The starting design is a nanobody that rests on a patch of strands and an adjoining helix of its target, the bis(5'-nucleosyl)-tetraphosphatase [asymmetrical] from Cuniculiplasma. All structures here are computed, and each effect on binding is a call made from a model of the interface, with nothing measured.

Target sequence: MVHESSSGIVIFRRMNEIQFLFLMKKDGNLDFPKGHIEKGENKTDAALRETLEETGIECKIIPGFEEKTDYYFYYDKNNIHKDLTLFLGEVEKNVKVKTSDEHEAYVWLNYDESLKFLKFDNQKNIITKAYNFIKEKLYVENN

Starting nanobody: DVQLQASGGGSVQAGGSLRLSCVASQNIGDNYQIGWYRQVPGSQRERVALIISDNTVLAGSVEGRFTISRDNAKNSIYLQMNNLKPEDSAVYYCRAGRKKDYWGQGTQVTVSS

The two are predicted to dock like this:
Amino acid sequence: MVHESSSGIVIFRRMNEIQFLFLMKKDGNLDFPKGHIEKGENKTDAALRETLEETGIECKIIPGFEEKTDYYFYYDKNNIHKDLTLFLGEVEKNVKVKTSDEHEAYVWLNYDESLKFLKFDNQKNIITKAYNFIKEKLYVENN
Amino acid sequence: DVQLQASGGGSVQAGGSLRLSCVASQNIGDNYQIGWYRQVPGSQRERVALIISDNTVLAGSVEGRFTISRDNAKNSIYLQMNNLKPEDSAVYYCRAGRKKDYWGQGTQVTVSS
């Protein structure tokens, strides 16, 4: 069993609706900006570095949101256990996204679209938790 | 399962235009990633254009020249290709994806100098 640890940021912006940023892989699967935590790096530094590398975005991590998930897959004759920690970051409506060569594209999706087009239940669970966290903060601010 | 039937390919001179069509056997409206890919012999299939929800994504090499659209009433997606170049020559495949990917059979586009 090989163990890998990754971190990333659920990036959102406020349009008429909350929209989340996803990166698109060559197979069409959507994912969060994320990557491996390197030696000597903590989770937040890795998340910020990977977000900058993959999207060109410099954002601040919003305190109070830290969601963990894990999953297993088989690769190169190994069972791999991957744990993932995701933080939350807000960006401006007009933020410029510049994908790395490893990703074909990026998309902004609202909550319902995210649930529709994400393939994996752990991704959907994270988006639901992020959406609920944001809405709770927005309702307090609006009232 | 979704069946996809691609058509509209052909031979054109550089600078010309073609419109590809892809008809689905069932409604592929707002529940699928839909798009066009292309492949030359010996190479991997590459994304040309994609619609996911209200987002349109184009490969950089075709931006400004190609337009993807859909007609939900006809279960169809289209690729309008303008200002064609010889490097656009390939077999073009339509795709509809959700939990599983469905591909059309391909339609050949050949652009001569």

Numbering runs sequentially along each chain, with no antibody scheme. Much of the contact comes from the binder's CDR2: L50 lies against target M24, I52 against target L30 and F117, and V57 against target A105. Binder S53 hydrogen-bonds to target E113, while binder N55 touches target V107 and bonds to the backbone of W108. In CDR1, Q33 meets target F117 and bonds to the backbone of G28, and framework R47 forms a salt bridge with target E104. Each mutant is built on, and compared with, the best design so far, called the template.

What does D101V do in the binder's CDR3, where the aspartate only grazes target D27 and K119?

Result: The calculation is about indifferent, and the template stays. Valine keeps a faint contact with D27, and binder R47 no longer lies against target E104. An acid loosely placed between opposite charges probably contributes little in this pose.

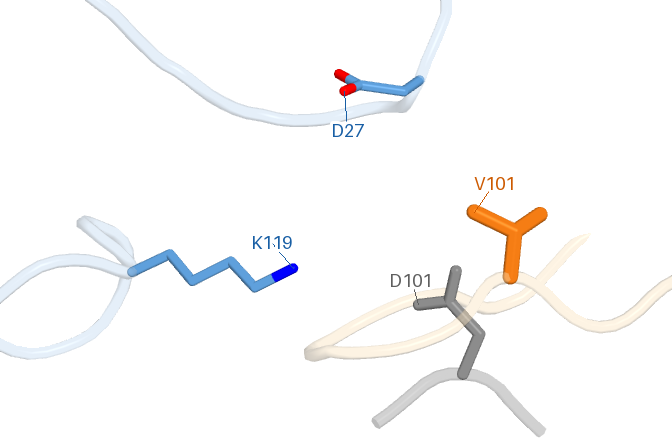
Binder mutation D101V beside target D27 and K119, with the old side chain gray, the new one orange and target residues blue. The close-ups each come from a single predicted structure, whose polar contacts are dashed; the text counts only contacts that most of the models share.

What follows from Y32A, which removes a CDR1 ring that only brushes target F117?

Result: The predicted effect is essentially neutral, so the mutation is not kept. Alanine also brushes F117, and binder N31 settles against target K116. The ring seems to supply little of the interface.

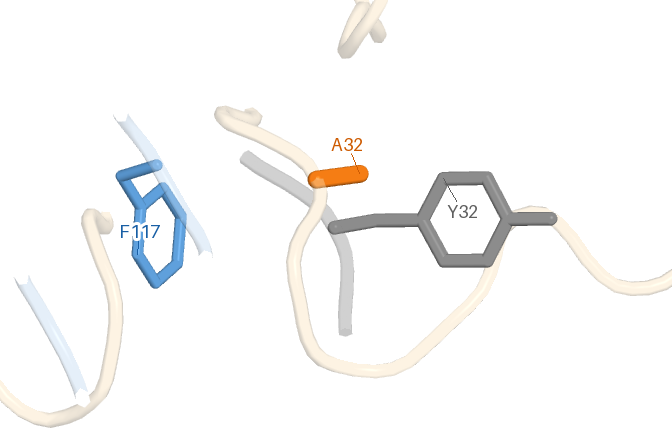
Binder mutation Y32A near target F117.

How does Y32I fare, with a branched aliphatic side chain replacing the same tyrosine at the edge of target F117?

Result: This mutant is disfavored by the calculation, and the model cannot place it reliably. Since alanine is tolerated, loss of the ring is an unlikely cause. Isoleucine branches at its beta carbon, next to the backbone, and may crowd the loop.

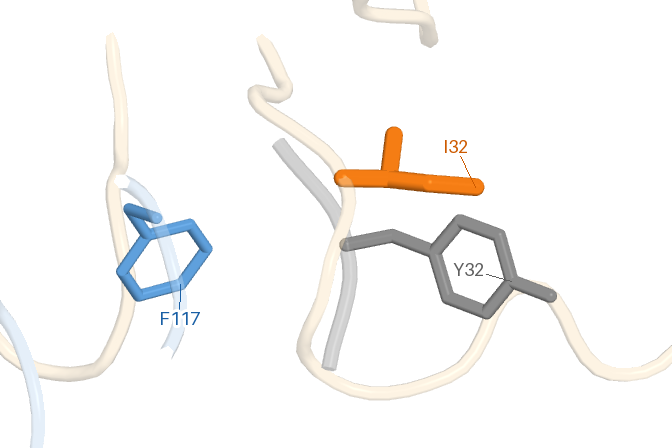
Binder mutation Y32I near target F117.

In CDR2, binder S53 touches target E113 and hydrogen-bonds to it. What happens with S53D?

Result: The predicted effect is negative, and no dependable pose emerges. A hydroxyl can donate a hydrogen bond to glutamate, whereas aspartate brings a second negative charge, so repulsion is the likely cause.

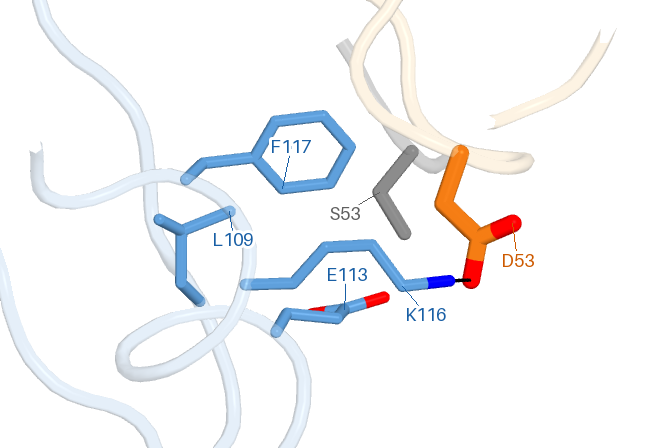
Binder mutation S53D with target L109, E113, K116 and F117.

Binder L50, also in CDR2, rests on target M24. What comes of L50I, which merely moves a methyl group?

Result: The calculation strongly favors it, and L50I enters the template. Isoleucine still rests on M24, while binder R47 gains a hydrogen bond to the backbone of target K25 and stops lying against E104. The new shape may seat the binder better around the methionine, though the contacts alone do not explain so large a gain.

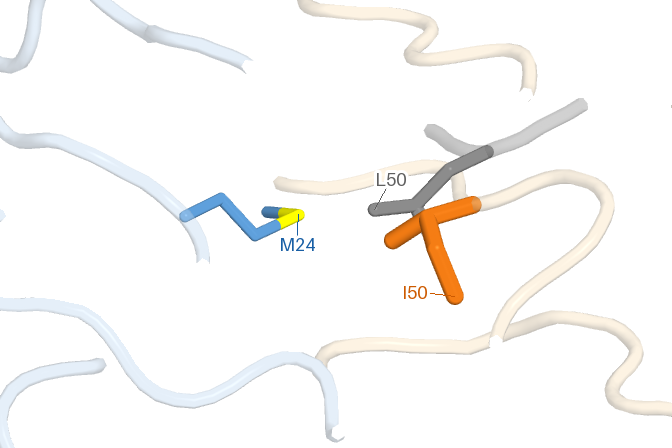
Binder mutation L50I with target M24.

On this template, binder Y32 still makes only glancing contact with target F117. What about Y32V?

Result: The predicted effect is strongly negative, with no trustworthy placement of the binder. Valine shares isoleucine's beta branch, which tyrosine and alanine lack. That pattern suggests that shape near the backbone matters more here than overall size.

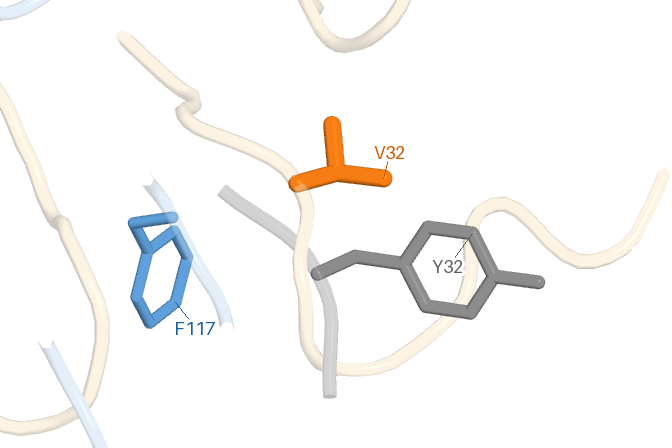
Binder mutation Y32V near target F117.

What does K99Q do in CDR3, where the binder's lysine just reaches target K124?

Result: It is favored by the calculation and joins L50I in the template. Glutamine makes fuller contact with K124. Removing a positive charge probably lets this polar side chain approach the target's lysine without repulsion.

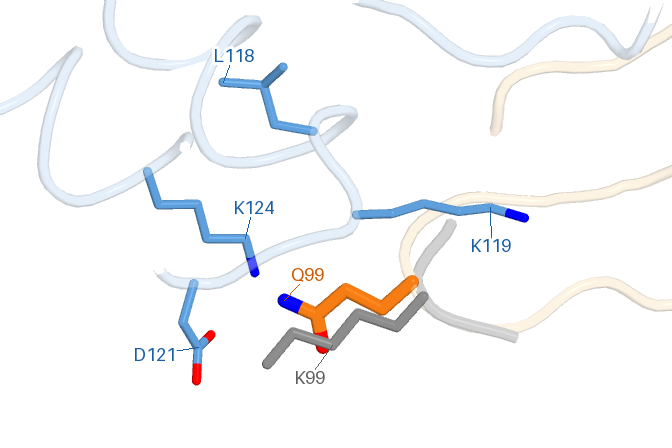
Binder mutation K99Q with target L118, K119, D121 and K124.

Binder R95, at the base of CDR3, sits close to another positive residue, target K119. What is the effect of R95P?

Result: The mutant is heavily disfavored by the calculation, and its position on the target becomes uncertain. Proline removes the like charge, but it also restricts the backbone and has no amide hydrogen to donate. Distortion of the loop's base plausibly outweighs any electrostatic relief.

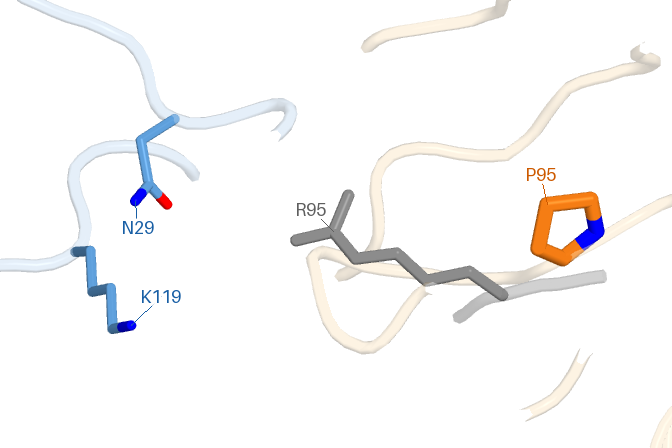
Binder mutation R95P with target N29 and K119.

What happens when CDR1 and CDR2 change together in N31Y/Y32M/Q33L/I52V? In the template, binder N31 skims target K116 and F117, and Y32 skims F117. Binder Q33 touches F117 and bonds to the backbone of target G28, while I52 lies against target M24, L109 and F117.

Result: The predicted effect is strongly negative, and the binder shifts its pose. Binder M32 takes over the M24, L109 and F117 patch, V52 moves to target A105 and V107, L33 meets M24 without the G28 bond, and Y31 finds no stable partner. Binder D30 gains a salt bridge to target K116, and binder Y37 and R47 bond to target E104, but binder E46 loses its bridge to target K26. The new arrangement seems a poor substitute for the old, although no single mutation can be blamed.

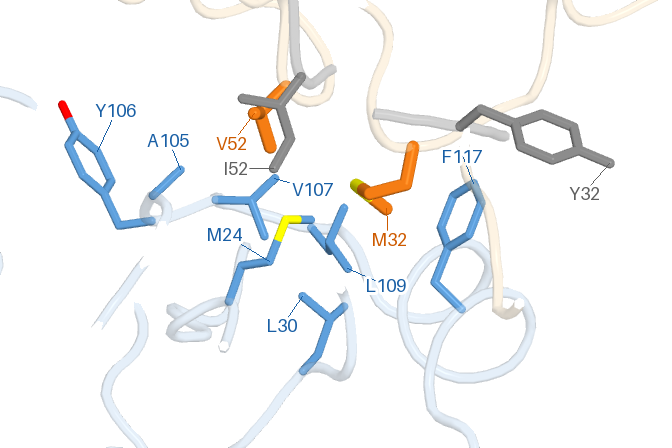
Binder mutations I52V and Y32M with target M24, L30, A105, Y106, V107, L109 and F117, the template overlaid on the mutant's pose.

In the current template, binder D101 forms a salt bridge with target K119. What does D101N do?

Result: The calculation strongly disfavors it. Asparagine merely grazes target D27. Binder E46 also loses its bridge to target K26, and binder R47 its bond to the backbone of M24. The charge probably matters once it is paired: D101V made little difference in the starting design, where this bridge had not formed.

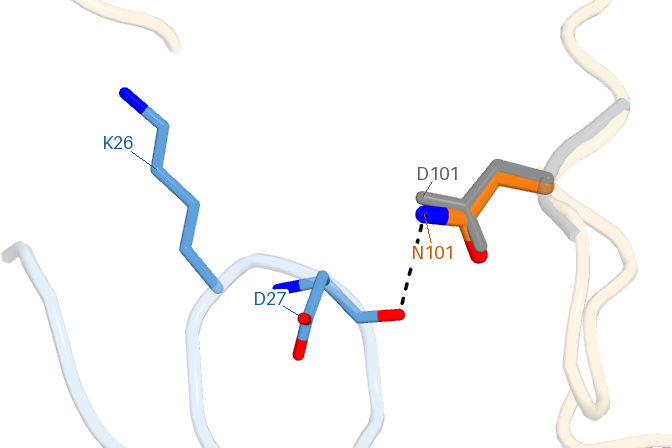
Binder mutation D101N with target K26 and D27, the template overlaid on the mutant's pose.

How does S53A/N55Q/V57I/G97L compare? In the template's CDR2, S53 bonds to target E113, N55 touches target V107 and bonds to the backbone of W108, and V57 lies on target M24. In CDR3, G97 is only just within reach of target F117.

Result: The predicted effect is positive, and all four mutations pass into the template. Binder A53 gives up the hydrogen bond but sits against both E113 and F117, and Q55 keeps the W108 bond. Binder I57 meets target A105, and L97 covers target G28. Elsewhere, binder N31 gains contact with target K116, I52 with target L30, and R95 bonds to the backbone of target D27. Binder Y37 and E46 lose touch with target D27 and K26, respectively. Broader nonpolar contact may account for the gain, but the credit belongs to the set.

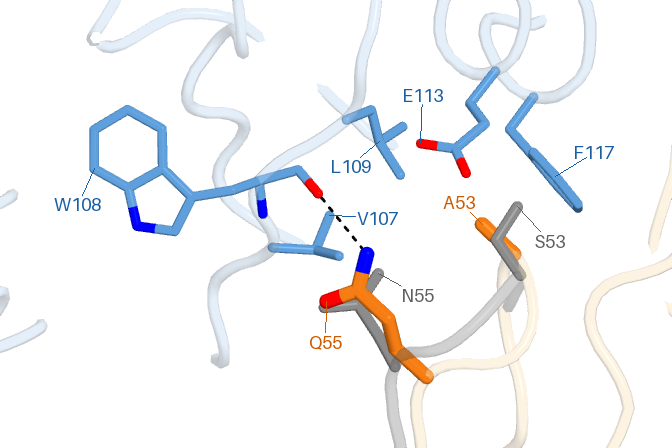
Binder mutations S53A and N55Q with target V107, W108, L109, E113 and F117.

What comes of N31Y/Y32F/A53D/R95K? Here binder N31 rests on target K116, Y32 brushes target F117, A53 touches target E113 and F117, and R95 bonds to the backbone of target D27.

Result: This combination is strongly disfavored by the calculation, which finds no reliable pose. Aspartate at binder position 53 is a suspect, given its earlier showing beside E113. Lysine may also fail to reproduce the arginine's bond, but this mutant cannot separate the causes.

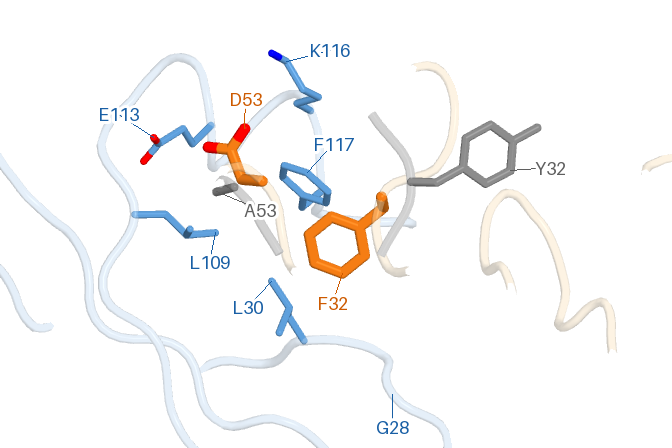
Binder mutations Y32F and A53D with target G28, L30, L109, E113, K116 and F117, the mutant overlaid on the template's pose.

Binder I52 now sits among target M24, L30 and F117. What is the effect of I52T?

Result: The predicted effect is sharply negative, and the model no longer settles on a pose. Threonine keeps the beta branch but is shorter and carries a hydroxyl. It probably underfills this greasy patch while burying a polar group in it.

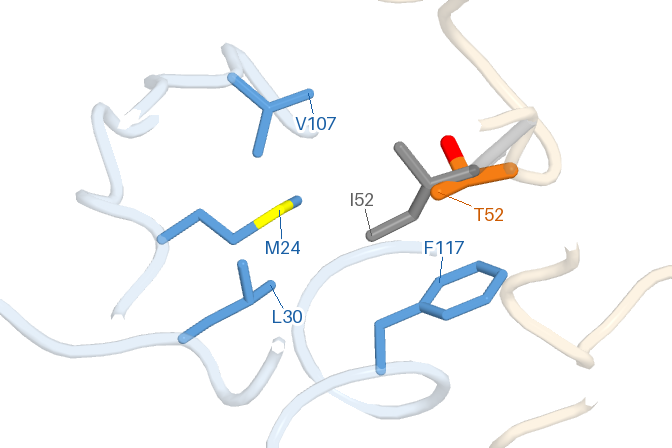
Binder mutation I52T with target M24, L30, V107 and F117, the mutant overlaid on the template's pose.

What about D30N in CDR1, where the binder's aspartate lightly touches target K116 and F117?

Result: The calculation sees little difference, and the template is unchanged. Asparagine makes the same light contacts. The aspartate has no salt bridge with K116 in this pose, which probably explains why its charge is dispensable.

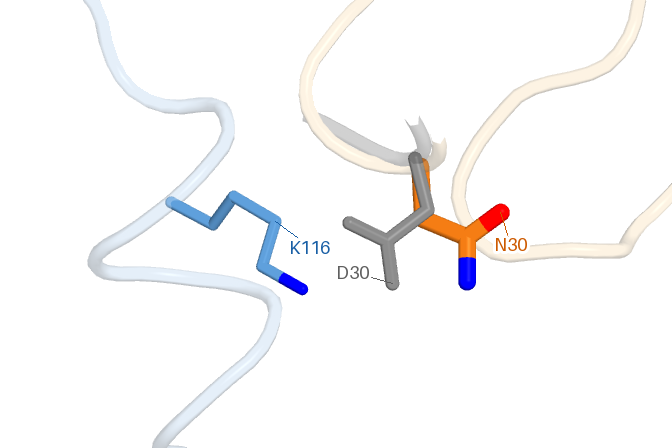
Binder mutation D30N near target K116.

Binder Q33 lies against target M24 and hydrogen-bonds to the backbone of G28. What does Q33K do?

Result: It is disfavored by the calculation. Lysine touches target F117 instead, the G28 bond disappears, and binder I52 loses contact with target M24 and L30. Binder Y37 and R47 pick up contacts with target E104, apparently too little to compensate. The neutral amide seems to anchor CDR1 and help keep I52 seated.

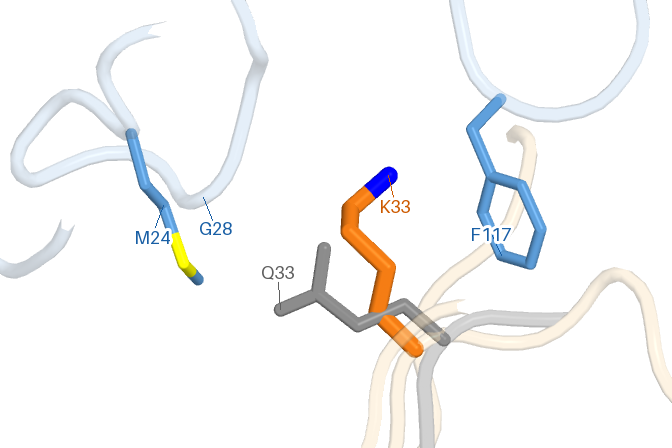
Binder mutation Q33K with target M24, G28 and F117.

The best design overall is L50I/S53A/N55Q/V57I/G97L/K99Q. The calculation favors it over the start by a wide margin and models its interface with confidence.

Final nanobody: DVQLQASGGGSVQAGGSLRLSCVASQNIGDNYQIGWYRQVPGSQRERVAIIIADQTILAGSVEGRFTISRDNAKNSIYLQMNNLKPEDSAVYYCRALRQKDYWGQGTQVTVSS

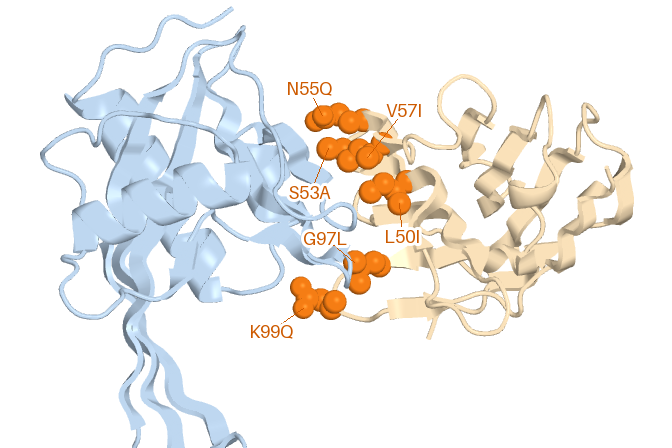
The whole final complex, with the target pale blue, the binder pale orange and side chains that differ from the start as orange spheres.

What, then, does this target want from a binder? The predictions favor a nonpolar core over target M24, L30 and F117, supplied by isoleucines at binder positions 50 and 52. Around it they favor, as a group, a small uncharged residue at 53, glutamine at 55, and aliphatic side chains at 57 and 97 against target A105 and G28. Hydrogen bonds to the target's backbone frame this core, from binder Q33 to G28, Q55 to W108 and R95 to D27. At binder position 99, neutral glutamine is preferred to lysine, while position 30 accepts either acid or amide.

The predictions argue against an acid at binder position 53 beside target E113, a small polar residue at 52, lysine at 33, proline at 95 and beta-branched residues at 32. They also favor keeping the charge on binder D101 wherever it pairs with target K119.